An arginine at the very end of the target's chain marked one edge of the binding site. The target was a bacterial cupin domain protein, and the site stretched from that charged tail across proline-rich loops to a set of strands.

Target sequence: MKFNAIHVDTHGETHFGDEEFHERELAMGPPPNPVGRLSDFGAVTSMSVISFPAGTEAPAHNAPQPYICIILSGVGEVATSDGHSRRFQAGELLFCNDLTGKGHVTRAITDLTLAFVNRLCR

The starting design was an 82-residue minibinder: HRPLTPEEEEEVAELKQMFYNAQGGLEKFEKKLAKKPGNKGIQMLVAQLKHERSASHKLASEIGGFTFEELLAAYEAYKAAQ

Folding the sequences together gives this model.
Amino acid sequence: MKFNAIHVDTHGETHFGDEEFHERELAMGPPPNPVGRLSDFGAVTSMSVISFPAGTEAPAHNAPQPYICIILSGVGEVATSDGHSRRFQAGELLFCNDLTGKGHVTRAITDLTLAFVNRLCR
Amino acid sequence: HRPLTPEEEEEVAELKQMFYNAQGGLEKFEKKLAKKPGNKGIQMLVAQLKHERSASHKLASEIGGFTFEELLAAYEAYKAAQ
């Protein structure tokens, strides 16, 4: 499974990139039963859901730990320090891994609801 | 404190790092919040960092009985070594 990510380079600049989690088949029973697909992103320490009213801007900040941000509703915009920005809507994921460096800015374009899934780095 | 298994030591080390990152972020953004106390974005970042600090402490306490004060002392040592 592949989705958007934020990485930091050796100069402290943040960039958009991709993160891929290995997919494997998950049997739902003996044939001819369906076969599911599983992506395991590992152990988690916590999960939270937070809502932002439209126009809320979190100024440049780092991810304090690796997390997956899931857009549950609304539209958000994320800007990296390299000058790029992207908009994200419901059903999209963003892996934030910029633990150091210049960080990223998050802005609520609409009322925005996000889930944060904090993972162990392993 | 009881001896930890190697697996528990590794997990605690990760939880300590999470605590340190959250605490460092809080020091930064609480200063910014004092300059802009009505800023909703900074308010929410501070709240999120407090939650993450609490979550990492709670898990470290469950594994090895680490107190909040012990984790703060470890953070200060970590910060001084940077």

Every structure here was generated by a model, and every effect on binding was predicted from those structures rather than measured.

Two binder helices faced the target. On helix 1, Glu10 and Glu14 met the target's terminal Arg122, Met18 lay against Thr45 and Gln65, Asn21 hydrogen-bonded to the Pro64 backbone, and Phe29 rested on His61. On helix 2, Met44 covered the target's Ile50 and Phe52, while Ile42, Leu45 and Leu49 followed the stretch from Ala58 to Pro64, and Leu59 reached Thr45. Each trial edited the working design, meaning the best so far, and was compared with it.

The first trial, A22E on helix 1, weakened predicted binding. Ala22 had only grazed the target's Pro64, and with glutamate the binder could not be placed reliably. A longer, charged side chain may have been hard to accommodate beside the proline, but there were no dependable contacts to confirm this.

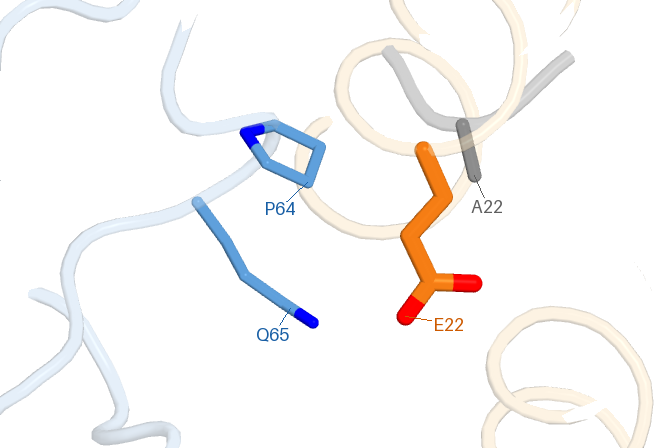
A22E laid onto the earlier pose, with the old side chain in gray, the new one in orange, and target residues Pro64 and Gln65 in blue. Only one of the repeated predictions is pictured each time, with dashes for its possible hydrogen bonds; the text follows the consensus of the predictions, so the two can differ.

M18F, one turn earlier on the same helix, outperformed the starting design in silico by a wide margin. Methionine had touched the target's Thr45 and Gln65. Phenylalanine gave up Thr45, kept Gln65 and added Pro66, Leu120 and Cys121, while the binder's Leu15 also settled against Leu120. The broad, rigid ring probably filled the nonpolar space between the target's loop and tail better than a flexible chain did. M18F entered the working design.

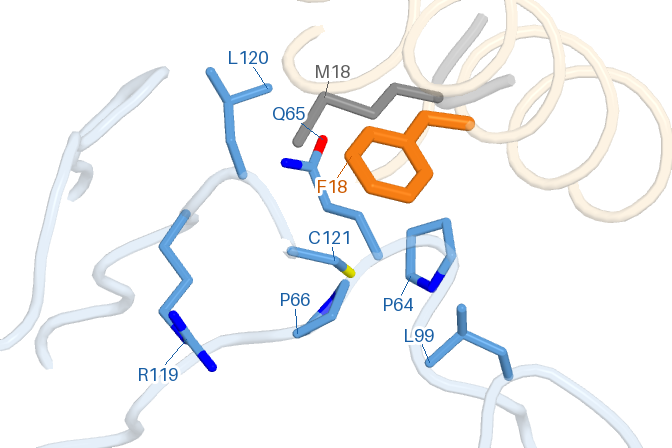
M18F among target residues Gln65, Pro66, Leu120 and Cys121.

With F18N, predicted binding became far weaker. Asparagine stayed against the target's Gln65 and hydrogen-bonded to the backbone of Arg119 and Cys121, but the ring's packing with Pro66, Leu120 and Cys121 disappeared. The binder's Glu52 also left target Pro64. Polar groups must shed water to pair at an interface, so the new bonds probably repaid little of what was lost.

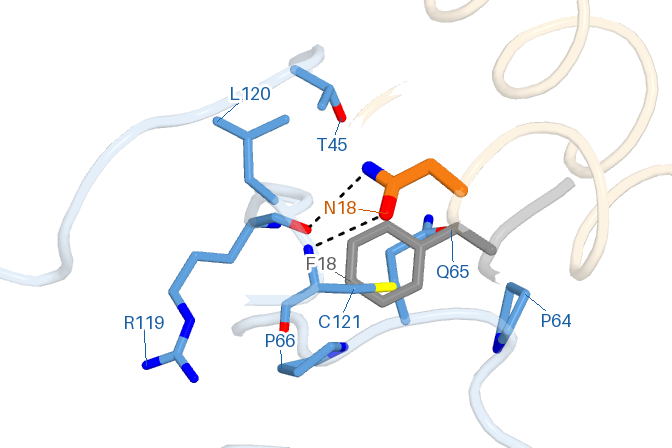
F18N with the target's Gln65, Arg119 and Cys121.

F18A, which cut the same side chain back to a methyl group, was expected to hurt. Of the ring's target partners, alanine retained only Gln65, and the binder's Leu15 lost its contact with Leu120. Because alanine introduces neither charge nor bulk, the result suggested that the ring's own packing had been valuable.

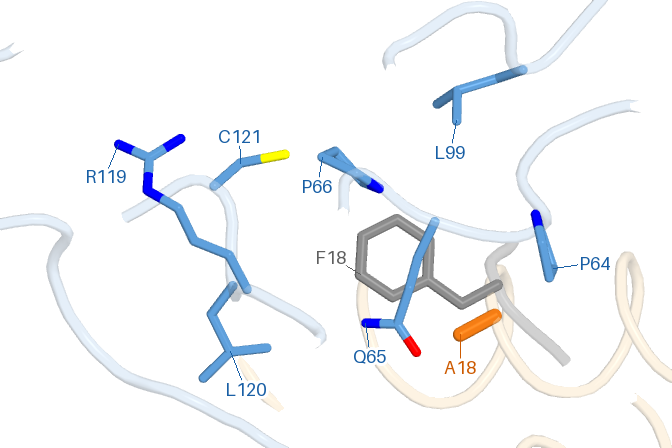
F18A beside target residues Gln65, Pro66 and Leu120.

On helix 2, G41R underperformed the working design badly in silico. Gly41 had brushed the target from Thr56 to Pro59, and the arginine variant gave no trustworthy model of the complex. Glycine lets a helix pass very close to another surface, so there may have been no room for a large side chain.

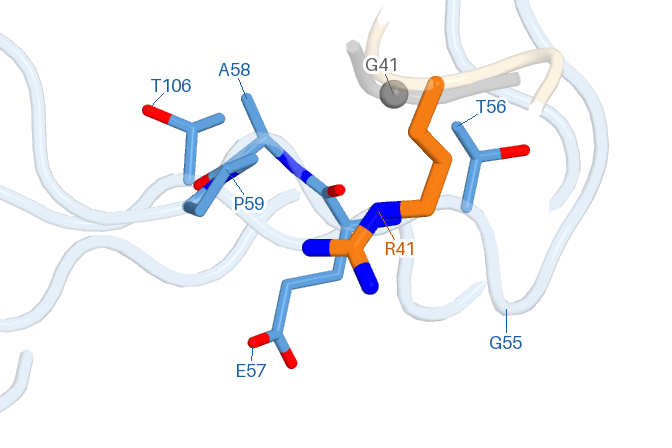
G41R laid onto the earlier pose, near target residues Thr56 to Pro59.

Back on helix 1, F18R was expected to hurt binding severely. Arginine still lay against the target's Gln65 and made hydrogen bonds to Thr45, Gln65 and the Arg119 backbone, yet it did not replace the ring's contacts with Pro66, Leu120 and Cys121. As with asparagine, polar bonding appeared to be a poor exchange for nonpolar packing, and partly burying a charge may have added to the cost.

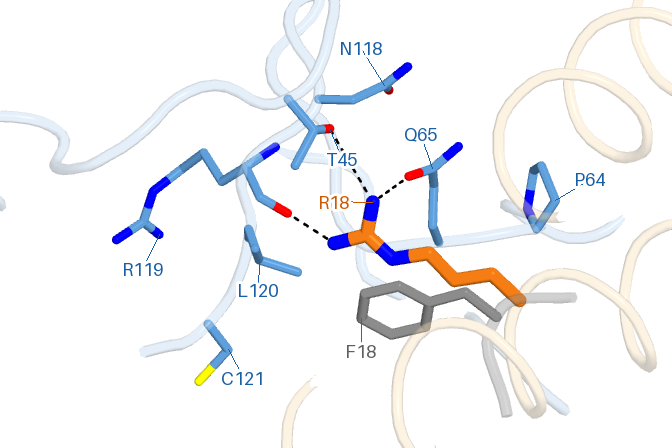
F18R with Thr45, Gln65 and Arg119 of the target.

Predicted binding was weaker after L45Y on helix 2. Leucine had fitted against the target's Ala58, Pro59 and His61, whereas tyrosine kept only His61 and added a hydrogen bond to the Asn62 backbone. On the other helix, the binder's Phe18 lost target Leu120 and Cys121, which suggested that the larger side chain had shifted the way the binder sat.

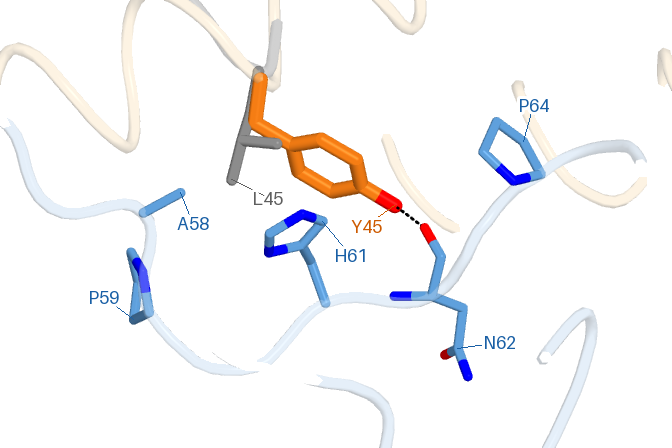
L45Y alongside target residues Ala58, Pro59, His61 and Asn62.

E11S, early in helix 1, left predicted binding about the same. Glutamate had made only glancing contact with the target's Leu120 and Arg122, and serine formed a hydrogen bond to Arg122. A bond to a terminal residue, which is often mobile and surrounded by water, may be worth little. The working design kept Glu11.

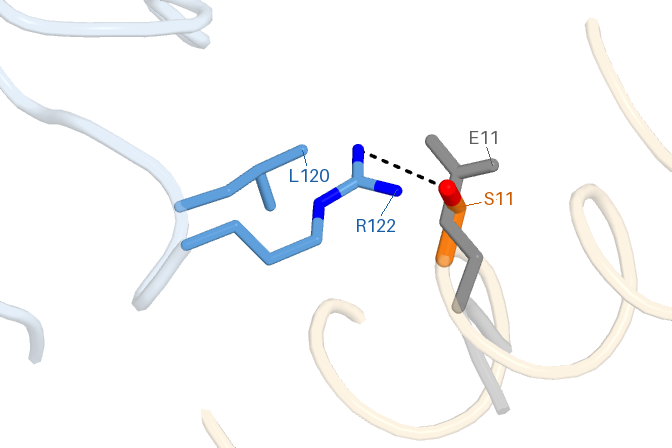
E11S near the target's Leu120 and Arg122.

The next trial, L45A, made predicted binding much weaker. No reliable arrangement of the complex emerged, so alanine's contacts could not be read. The likely explanation was that a methyl group could not cover the target's Ala58, Pro59 and His61 as leucine had.

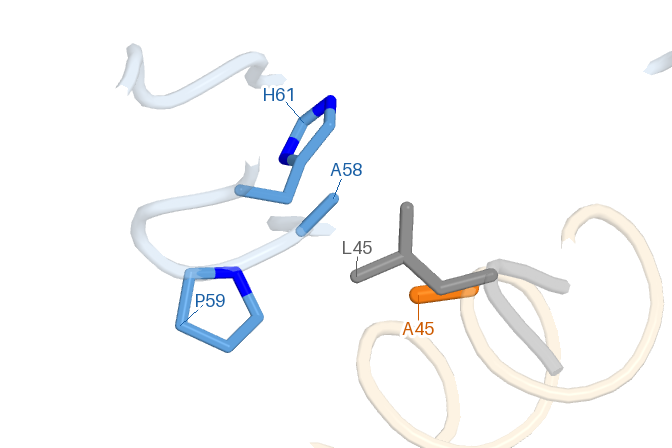
L45A with target residues Ala58, Pro59 and His61.

L45N also fell far short of the working design in silico, and again the binder's placement was uncertain. Asparagine is close to leucine in size but ends in a polar amide. By inference, the patch around the target's Ala58 and Pro59 needed a nonpolar partner as well as one of suitable length.

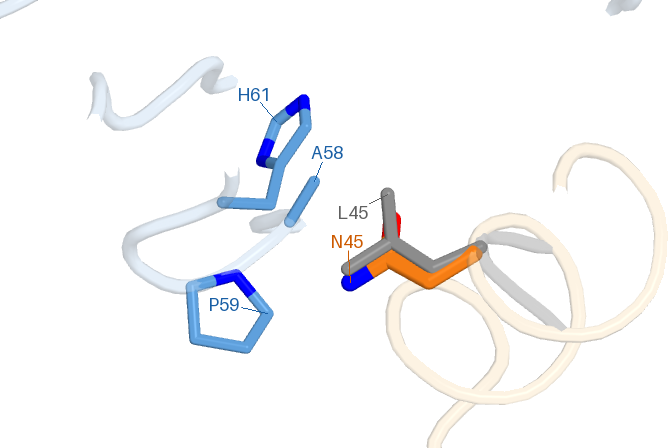
L45N laid onto the earlier pose, beside the target's Ala58, Pro59 and His61.

L45F put an aromatic ring at that position and was expected to hurt. Like tyrosine, phenylalanine held on to the target's His61 but lost Ala58 and Pro59, and the binder's Phe18 slipped off target Cys121. Both rings cost less than alanine or asparagine had. Nonpolar bulk therefore seemed useful here, with leucine's branched shape fitting best.

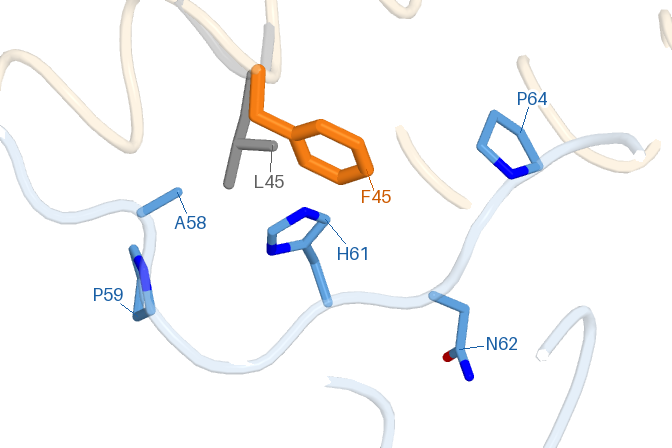
L45F near target residues Ala58, Pro59 and His61.

After G41L, predicted binding was far weaker. Where glycine had skimmed the target's Thr56 to Pro59, leucine left the complex without a convincing pose. A charged and a nonpolar replacement had now fared alike, pointing to crowding as the probable cause.

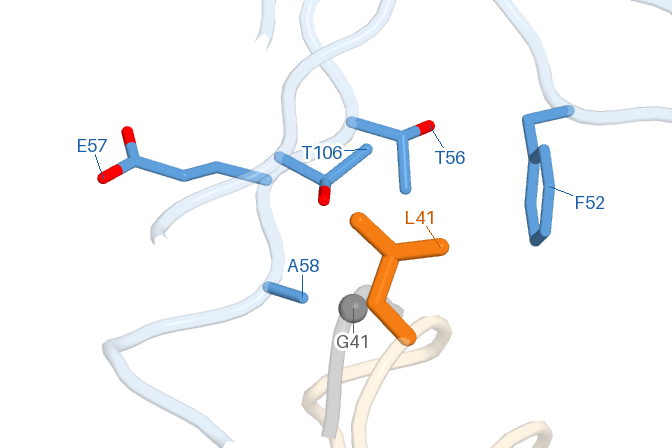
G41L with the target's Phe52, Thr56, Glu57 and Ala58.

F18S underperformed in silico. Serine touched and hydrogen-bonded to the target's Gln65 but did not reach Pro66, Leu120 or Cys121. Its penalty, like alanine's, was smaller than those of asparagine and arginine. Small side chains may merely have left the space empty, while larger polar ones also brought unsuitable groups into it.

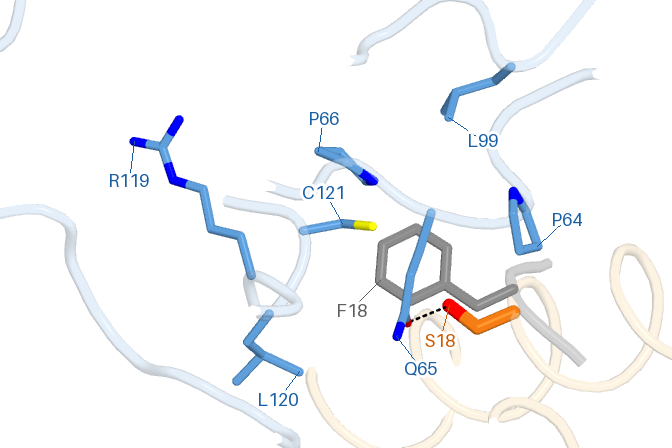
F18S among the target's Gln65, Pro66, Leu120 and Cys121.

K58R exchanged one positive side chain for another on helix 2 and made no appreciable difference to predicted binding. Neither residue had a lasting contact with the target. The binder's Phe18 lost its packing with target Cys121, apparently at little cost, and the edit was not carried forward.

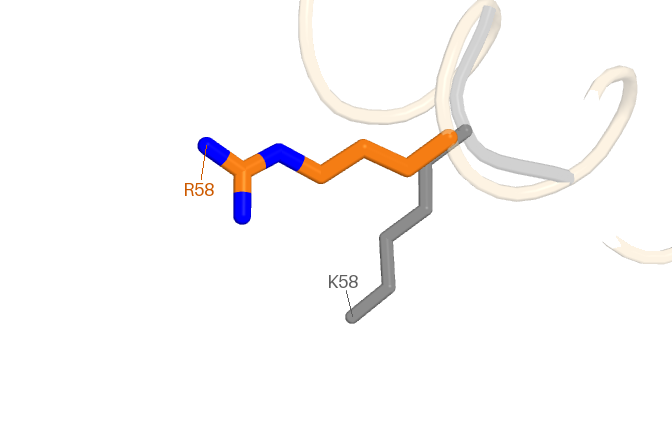
K58R, with no target residue close enough to be drawn.

E52Q, also on helix 2, was expected to help. Glutamate had rested on the target's Pro64, and glutamine kept that contact while both packing against and hydrogen-bonding to Asn118. The neighboring binder residue, His51, gained a hydrogen bond to target Ser46. Glutamine has nearly glutamate's shape, but it is neutral and can donate hydrogen bonds, which plausibly suited a place between the loop and the strands. E52Q joined M18F in the working design.

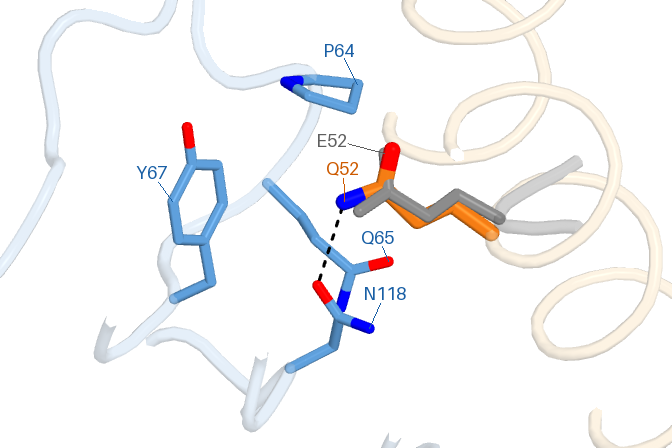
E52Q with target residues Pro64, Gln65, Tyr67 and Asn118.

E11D shortened an acidic side chain on helix 1 and performed on a par with the working design in silico. Glu11 had only skirted the target's Leu120 in that model. Aspartate made a salt bridge with Arg122, while the binder's Glu14 lost its packing on Leu120. These changes may have offset each other, or both may have been minor. Glu11 stayed.

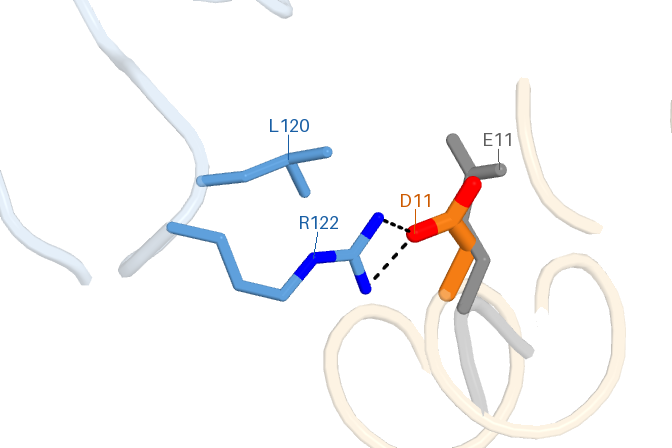
E11D beside target residues Leu120 and Arg122.

With S56N on helix 2, predicted binding grew stronger. Serine had scarcely reached the target's Gln65, whereas asparagine hydrogen-bonded to it. The longer side chain probably closed the gap, and it did so without giving up any packing, unlike the polar replacements at binder position 18. S56N was added to the working design.

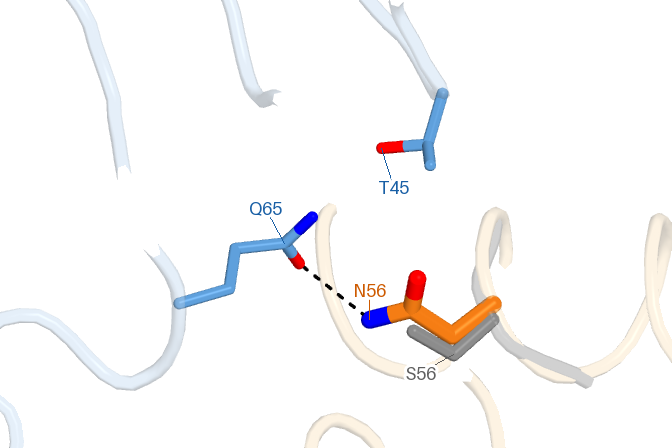
S56N near the target's Thr45 and Gln65.

N56T, at the same position, was expected to hurt. The hydrogen bond to the target's Gln65 disappeared, leaving only a faint contact. Threonine holds its hydroxyl as close to the backbone as serine does, which supported the idea that reach mattered here. Asn56 was retained.

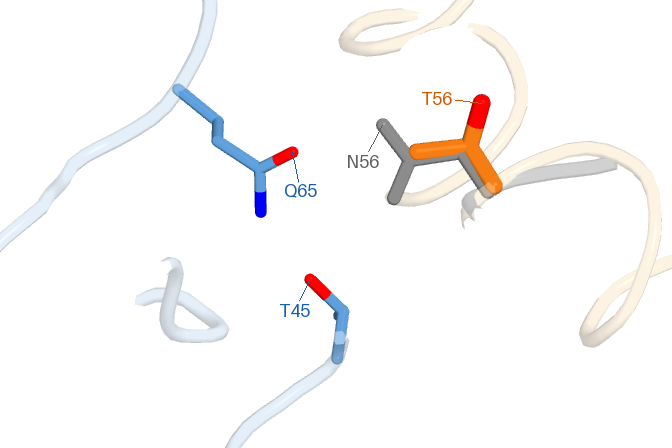
N56T with target residues Thr45 and Gln65.

E14Q removed a charge from helix 1, and predicted binding was essentially unchanged. Glutamine lost the salt bridge to the target's Arg122, but it preserved the Leu120 contact and the hydrogen bond to the Cys121 backbone, and it added packing on Cys121. The salt bridge thus appeared either modest in value or easily compensated. The working design kept Glu14.

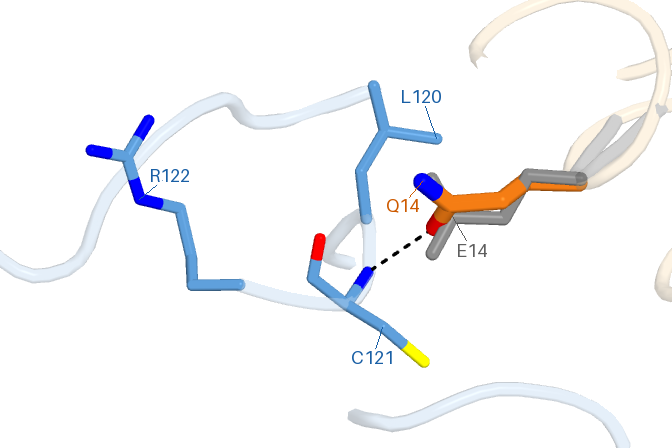
E14Q alongside the target's Leu120, Cys121 and Arg122.

The best design overall carried M18F, E52Q and S56N. It far outperformed the starting design in silico, and its interface was modelled with confidence.

Final sequence: HRPLTPEEEEEVAELKQFFYNAQGGLEKFEKKLAKKPGNKGIQMLVAQLKHQRSANHKLASEIGGFTFEELLAAYEAYKAAQ

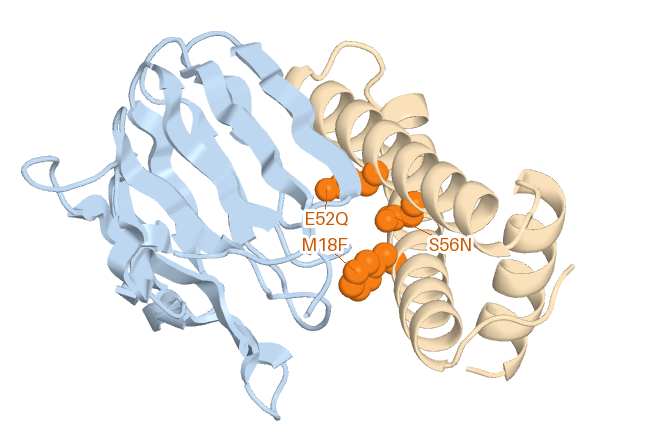
The whole final complex, with the target in pale blue, the binder in pale orange, and the side chains that differ from the start as orange spheres.

Against this target, the predictions favored an interface carried by well-fitted nonpolar side chains: phenylalanine at binder position 18, spanning the target's Gln65, Pro66, Leu120 and Cys121, and leucine at 45, against Ala58, Pro59 and His61. Around them they favored neutral amides, with the binder's Gln52 reaching target Asn118 and its Asn56 reaching target Gln65. Other binder residues, including Asn21, Phe29, Met44, Gln48 and Leu49, also made contacts but were never varied.

The changes to avoid were small or polar residues at binder position 18, smaller, polar or aromatic ones at 45, large side chains in place of Gly41, glutamate at 22, and short hydroxyl side chains at 56. The edits at 11, 14 and 58 mattered little, even when they made or broke a bond to the target's Arg122. New hydrogen bonds went with stronger predicted binding where they were added away from that tail and left the existing packing intact.